Student: The target is an abortive infection family protein from Pseudomonas: MALTAKGAFNAEGFNLADDGTVSPKVLTALSGIEMTDALWAYSIRAQKGAEDAALIAGTGKDLLEATAAHVLMSLKGNYPEKANFQGLLGMAFIALDLAVPEISEQPGEPAIKSMERGLFTAALGVNRVRNKQGTGHGRPWEPTLSSEEAKAAIEIMGTISAYLLAKLSKRERRPT

The starting nanobody is: EVQLVESGGGLVQAGGSLRLSCVASGITIGNDLMAWYRQPPGNERDWVATISGSQTLYADSVKGRFTVSRDNAKNTLYLQMNSLEPEDTATYYCWDFDNDIWGQGTLVTVSS

The predicted pose of the binder on its target:
Amino acid sequence: MALTAKGAFNAEGFNLADDGTVSPKVLTALSGIEMTDALWAYSIRAQKGAEDAALIAGTGKDLLEATAAHVLMSLKGNYPEKANFQGLLGMAFIALDLAVPEISEQPGEPAIKSMERGLFTAALGVNRVRNKQGTGHGRPWEPTLSSEEAKAAIEIMGTISAYLLAKLSKRERRPT
Amino acid sequence: EVQLVESGGGLVQAGGSLRLSCVASGITIGNDLMAWYRQPPGNERDWVATISGSQTLYADSVKGRFTVSRDNAKNTLYLQMNSLEPEDTATYYCWDFDNDIWGQGTLVTVSS
Repeated sequence: MALTAKGAFNAEGFNLADDGTVSPKVLTALSGIEMTDALWAYSIRAQKGAEDAALIAGTGKDLLEATAAHVLMSLKGNYPEKANFQGLLGMAFIALDLAVPEISEQPGEPAIKSMERGLFTAALGVNRVRNKQGTGHGRPWEPTLSSEEAKAAIEIMGTISAYLLAKLSKRERRPT
Repeated sequence: EVQLVESGGGLVQAGGSLRLSCVASGITIGNDLMAWYRQPPGNERDWVATISGSQTLYADSVKGRFTVSRDNAKNTLYLQMNSLEPEDTATYYCWDFDNDIWGQGTLVTVSS
């Protein structure tokens, strides 16, 4: 297609910055269900291995950070701007009534709670392998990750984000 | 009037312990999602711990040393701080996330 590079990316919901950075459109102007749908699109692309879906353009947040903040904004009207990743994600899990690892399994609890604790632990692990030094465009992971490890990381990020958004969507469809 | 009032701060030597209290009035804290934050001198406010119902989370820097709890009969949130280090020096704030209310803070100074 002979369109300009910026025009082609904009038509698909992406921005091409002047420094060559490709990013999805800025989400800071969206709220509520529109933000849920936009983050859902990021999560689906991440589940398919699209590494550019790991970072949310114009927010300074990765997909899990943006999803957790959105969950808290949607359920409580605020989110903790000063929490580290674990604190932010933990509050989002707790607000969605998802189990976190710091609470031991209880007698008789549903088996899904074990999976929820696993999702939280996996999210912390994905966050630890992110490239947090800001080197290199389009490289969301530490340079030492193999291609197989990077693939697992992006797919896990997308799967966890999609799960949180699905839980949020059920709550949004029940207002009185 | 709805408010949270922290107390229990003070000067303590490294290795010591303090218990902070956060007394709520005008609301019942019940199972609210609540958190402790701290602001070291000259630095940004940092997350310390979260409680909701029976679930708790801790920042890595305080895990194993600090314990958050609450006493609903006294409508009070607590932060038990053990094995204090000079790096724990900060103003400590409680936050009721469900009601979006902060306390005024209580200063903890840990001397070496």

All structures and outcomes here come from prediction, not measurement.

What does F to L at position 97 do, numbering sequentially along the nanobody?

Tutor: It comes out far ahead in the prediction and becomes the reference, the design to beat. In CDR3, F97 lies against target L72, K76, N78 and Y79, while leucine keeps only K76. Lost contacts don't explain a gain, though leucine may fit more comfortably.

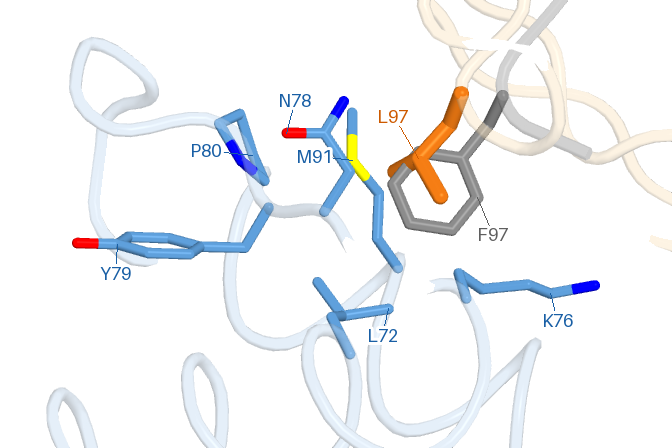
F to L at position 97, with the old side chain gray, the new orange, and target residues including L72, K76, N78 and Y79 blue. Only one of the repeated predictions is pictured each time, with dashes for its possible hydrogen bonds; a bond that most other predictions lack is treated as absent in the text.

Student: What about L to P at position 97?

Tutor: That is predicted to weaken binding greatly, so leucine stays. Proline only grazes target K76 and N78, and its ring may constrain the loop unfavorably.

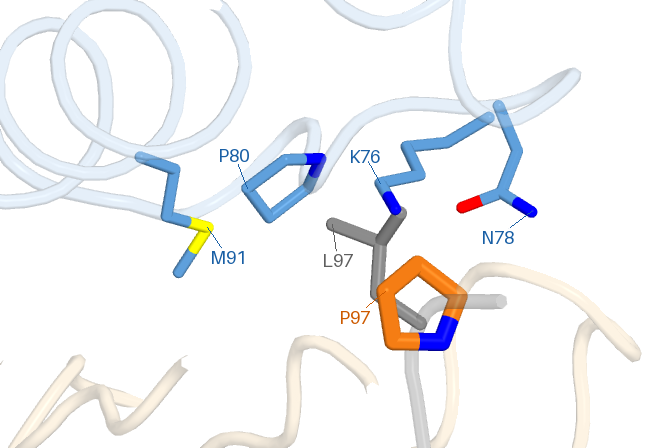
L to P at position 97, beside target K76 and N78.

Student: And T to F at position 50, Y to M at 58 and D to E at 100?

Tutor: This mutant is far inferior by the score. In CDR2, F50 rests on target G90 and M91, and the M58 backbone hydrogen-bonds to target Q86, where both old residues made little contact. In CDR3, E100 loses aspartate's hydrogen bond to target N78. That loss may matter, but no change is isolated.

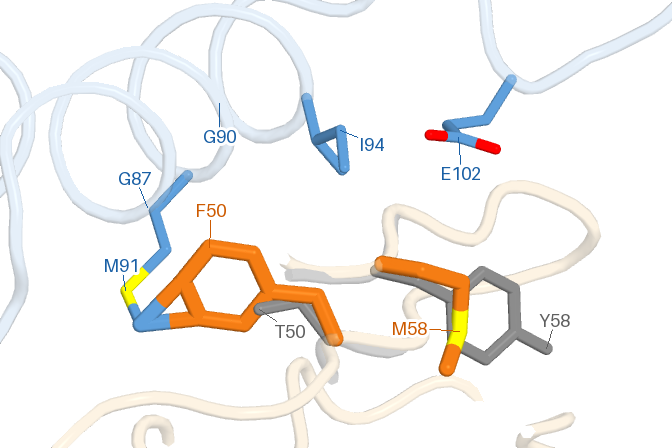
T to F at position 50 and Y to M at 58, with target G90, M91 and E102.

Student: How about S to E at position 54, Y to D at 58 and L to R at 97?

Tutor: It falls far behind in the prediction, with no reliable binding arrangement. Binder S54 and Y58 were peripheral, whereas L97 leaned on target K76. Arginine might repel that lysine, though the new acids could also contribute.

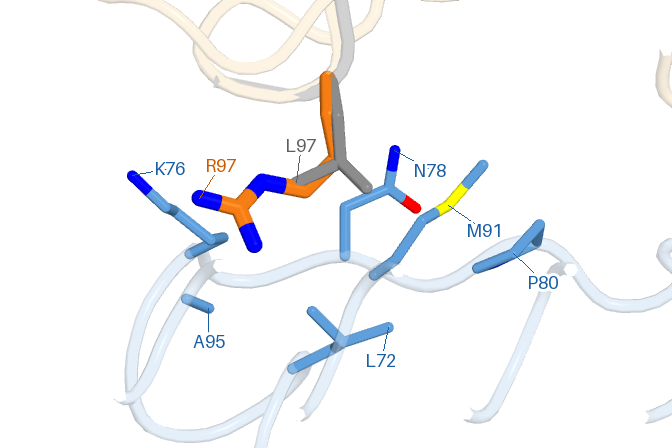
L to R at position 97, overlaid on the reference pose near target L72, K76 and M91.

Student: What does S to T at position 54 do?

Tutor: Predicted binding is essentially unchanged, and serine stays. Either CDR2 residue only brushes target I103, so the extra methyl seems to have little to engage.

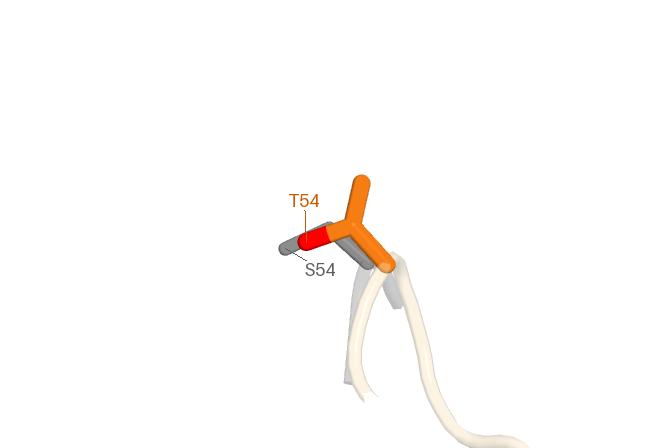
S to T at position 54, with no target residue close enough to draw.

Student: And S to K at position 52, L to I at 57 and D to G at 98?

Tutor: The mutant is about level by the score, so the reference stands. Binder K52 adds packing against target I94 and a salt bridge to target D97. However, I57 loses leucine's contacts with target V100 and F120, and G98 gives up the salt bridge to target K76. Gains and losses may cancel.

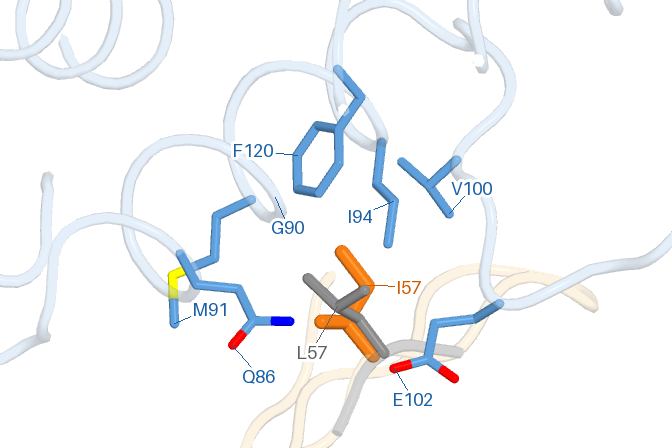
L to I at position 57, with target G90, V100, E102 and F120.

Student: What happens with Y to G at position 58?

Tutor: Expected affinity hardly moves, and tyrosine stays. Both residues merely skim target Q86 and E102, suggesting the ring is dispensable here. Elsewhere, binder K63 loses its salt bridge to target E102, while binder S52 gains contact with target I94 and the L97 backbone hydrogen-bonds to target N78.

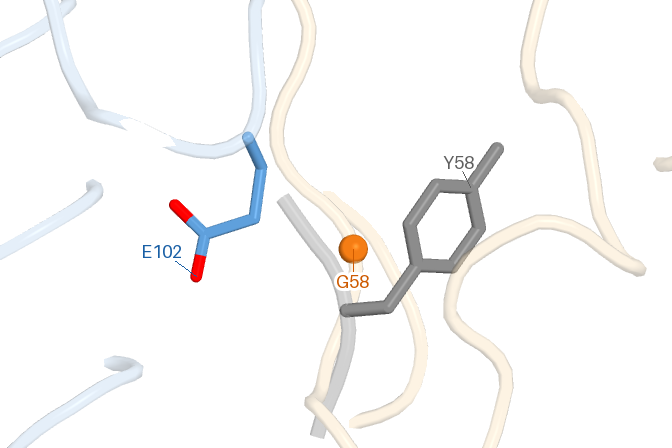
Y to G at position 58, beside target E102.

Student: What about T to S at position 50, W to Y at 95 and D to T at 100?

Tutor: Together they are expected to reduce affinity sharply and are dropped. Binder S50 meets target M91, and T100 preserves the hydrogen bond to target N78. In CDR3, Y95 trades tryptophan's packing against target P80 and M91 for a hydrogen bond to N78. Losing that broad nonpolar contact is one plausible cause.

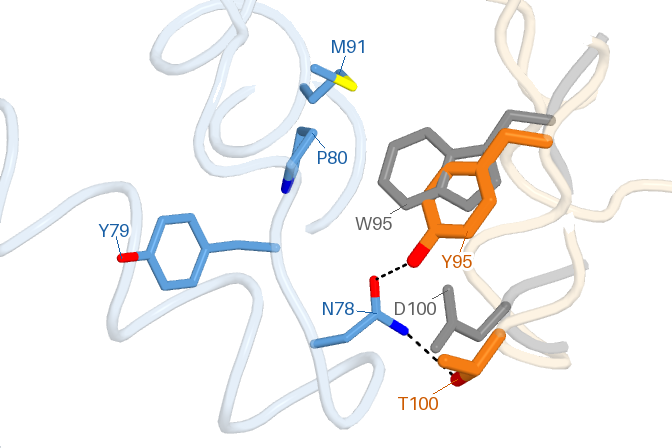
W to Y at position 95 and D to T at 100, with target N78, P80 and M91.

Student: And L to I at position 33 with T to V at 56?

Tutor: This pair is predicted to strengthen binding, giving a new reference. In CDR1, L33 touched target M91, whereas I33 reaches the target's helical K76, I94 and A95. Binder position 56 stays marginal, and L97 gains target M91 and a backbone hydrogen bond to N78. Isoleucine's branching may suit this surface, but the changes share the credit.

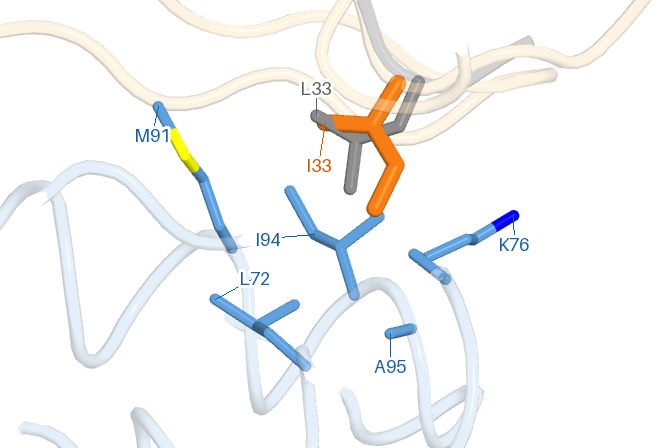
L to I at position 33, among target K76, M91, I94 and A95.

Student: How about N to G at position 31, S to G at 52 and L to D at 57?

Tutor: The mutant is superior by the score, and all three carry forward. Binder D57 gives up leucine's contacts with target G90, V100, E102 and F120 but hydrogen-bonds to Q86. Its neighbors Q55 and V56 gain packing against target V100 and E102, respectively. Neither glycine makes much contact, though their flexibility might help the loops settle.

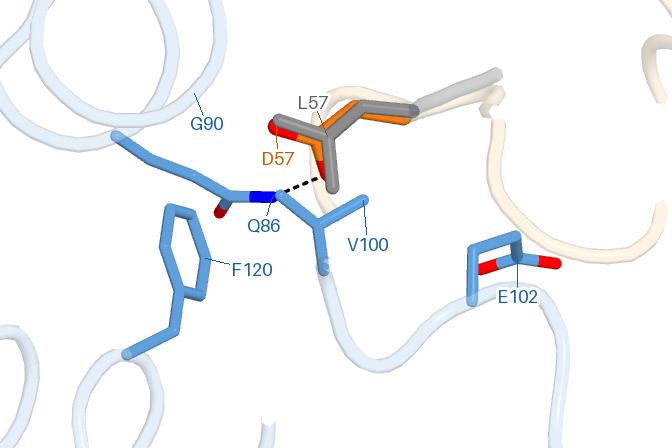
L to D at position 57, with target Q86, V100, E102 and F120.

Student: What do A to V at position 35 and V to Y at 56 do?

Tutor: They roughly tie with the reference in the prediction and aren't kept. Binder V35 packs against target M91, which alanine hardly reached, while Y56 keeps target I103 but loses E102. The added bulk seems just to redistribute contacts.

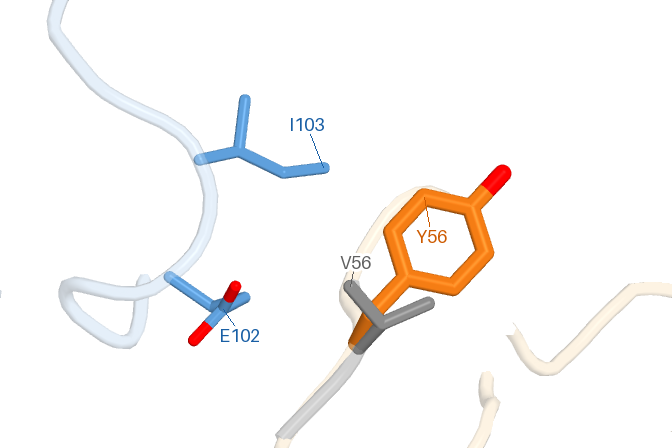
V to Y at position 56, beside target E102 and I103.

Student: And G to F at position 52 with D to T at 57?

Tutor: Binding is predicted to weaken greatly, so the reference holds. There is no dependable pose to inspect. Phenylalanine might crowd target I94, which glycine only grazed, and threonine might lose aspartate's hydrogen bond to target Q86.

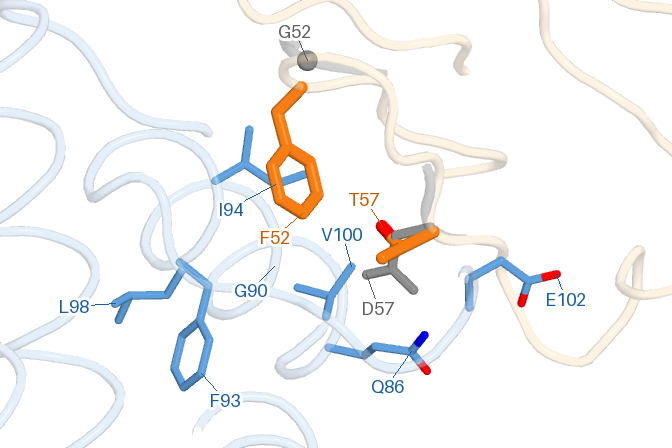
G to F at position 52 and D to T at 57, overlaid on the reference pose near target Q86 and I94.

Student: What about Q to W at position 55?

Tutor: It comes out behind in the prediction, so glutamine stays. Binder Q55 lies against target I94 and V100 and hydrogen-bonds to the V100 backbone. Tryptophan spreads across target I94, L98, A99, I103 and K113 and bonds to target D97 instead. Binder D57 also ends up near target E102, another negative charge. Wider contact apparently cannot compensate.

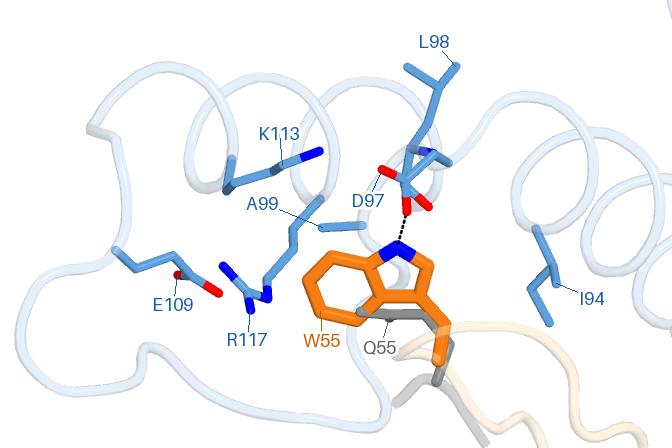
Q to W at position 55, with target I94, D97, L98, A99 and K113.

Student: And G to A at position 52, L to F at 97 and D to N at 98?

Tutor: This mutant is far inferior by the score and has no trustworthy pose. Restoring F97 reverses an earlier gain, and N98 lacks the charge that paired with target K76. Either could hurt, as could replacing G52.

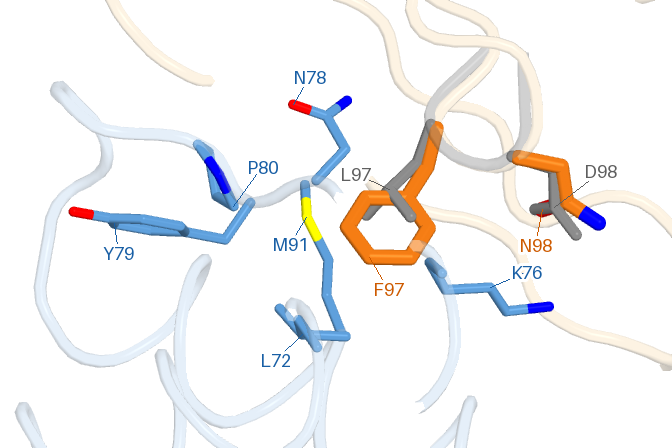
L to F at position 97 and D to N at 98, overlaid on the reference pose near target L72, K76 and N78.

Student: How about T to S at position 50, L to I at 97 and D to Y at 100?

Tutor: They are expected to reduce affinity greatly, and the nanobody's placement becomes uncertain. Isoleucine may not reproduce leucine's fit against target L72, K76 and M91, and tyrosine may be too bulky where aspartate bonded to target N78.

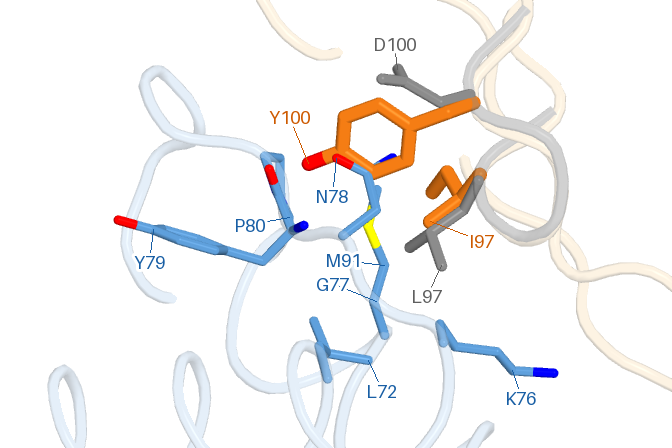
L to I at position 97 and D to Y at 100, overlaid on the reference pose near target K76, N78 and M91.

Student: What does N to H at position 99 do?

Tutor: It makes no real difference by the score, and asparagine stays. Neither CDR3 residue contacts the target consistently, which probably explains the tolerance.

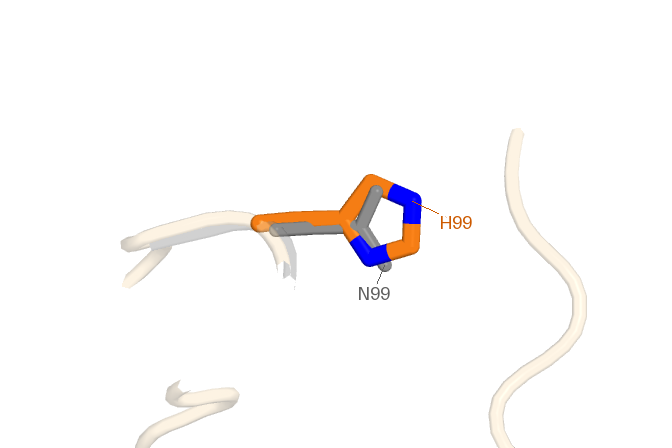
N to H at position 99, with no target residue near enough to show.

Student: And D to E at position 98?

Tutor: Predicted affinity is about the same, so aspartate remains. Both acids lie against target K76 and form a salt bridge with it, suggesting that the flexible lysine accommodates either length.

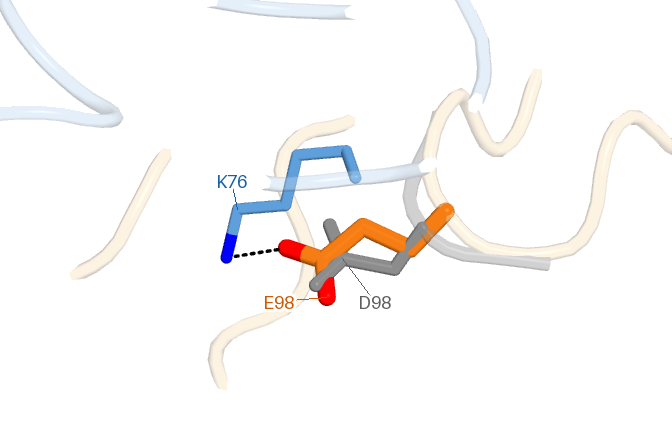
D to E at position 98, beside target K76.

Student: Which design is best overall?

Tutor: The reference carrying G31, I33, G52, V56, D57 and L97 comes out far ahead of the start in the prediction, with a confidently modelled interface: EVQLVESGGGLVQAGGSLRLSCVASGITIGGDIMAWYRQPPGNERDWVATIGGSQVDYADSVKGRFTVSRDNAKNTLYLQMNSLEPEDTATYYCWDLDNDIWGQGTLVTVSS

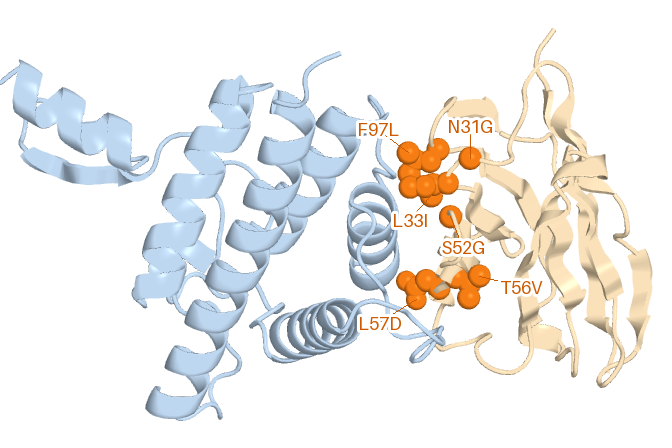
The final complex, with the target pale blue, the binder pale orange, and side chains that differ from the start as orange spheres.

Student: What does this target want from a binder?

Tutor: The predictions favor well-fitted nonpolar side chains around the target's helices: binder L97 against L72, K76 and M91, binder I33 against K76, I94 and A95, and binder W95 against M91 and the loop residue P80. Only leucine at 97 is isolated as an improvement.

Around these, they favor hydrogen bonds from binder Q55, D57 and D100 to the target's V100 backbone, Q86 and N78, respectively. Either acid at binder 98 can pair with target K76. In the framework, W47 covers target Q86 and G87, while E44 and K63 pair with target K82 and E102, though no mutant tests them.

Binder positions 54, 58 and 99 tolerate the single changes tried. The predictions argue against proline or phenylalanine at 97 and tryptophan at 55. More tentatively, since those changes came in groups, they discourage arginine or isoleucine at 97 and replacing T50, G52, W95 or D100. Overall, they favor shape and well-placed polar groups over added bulk.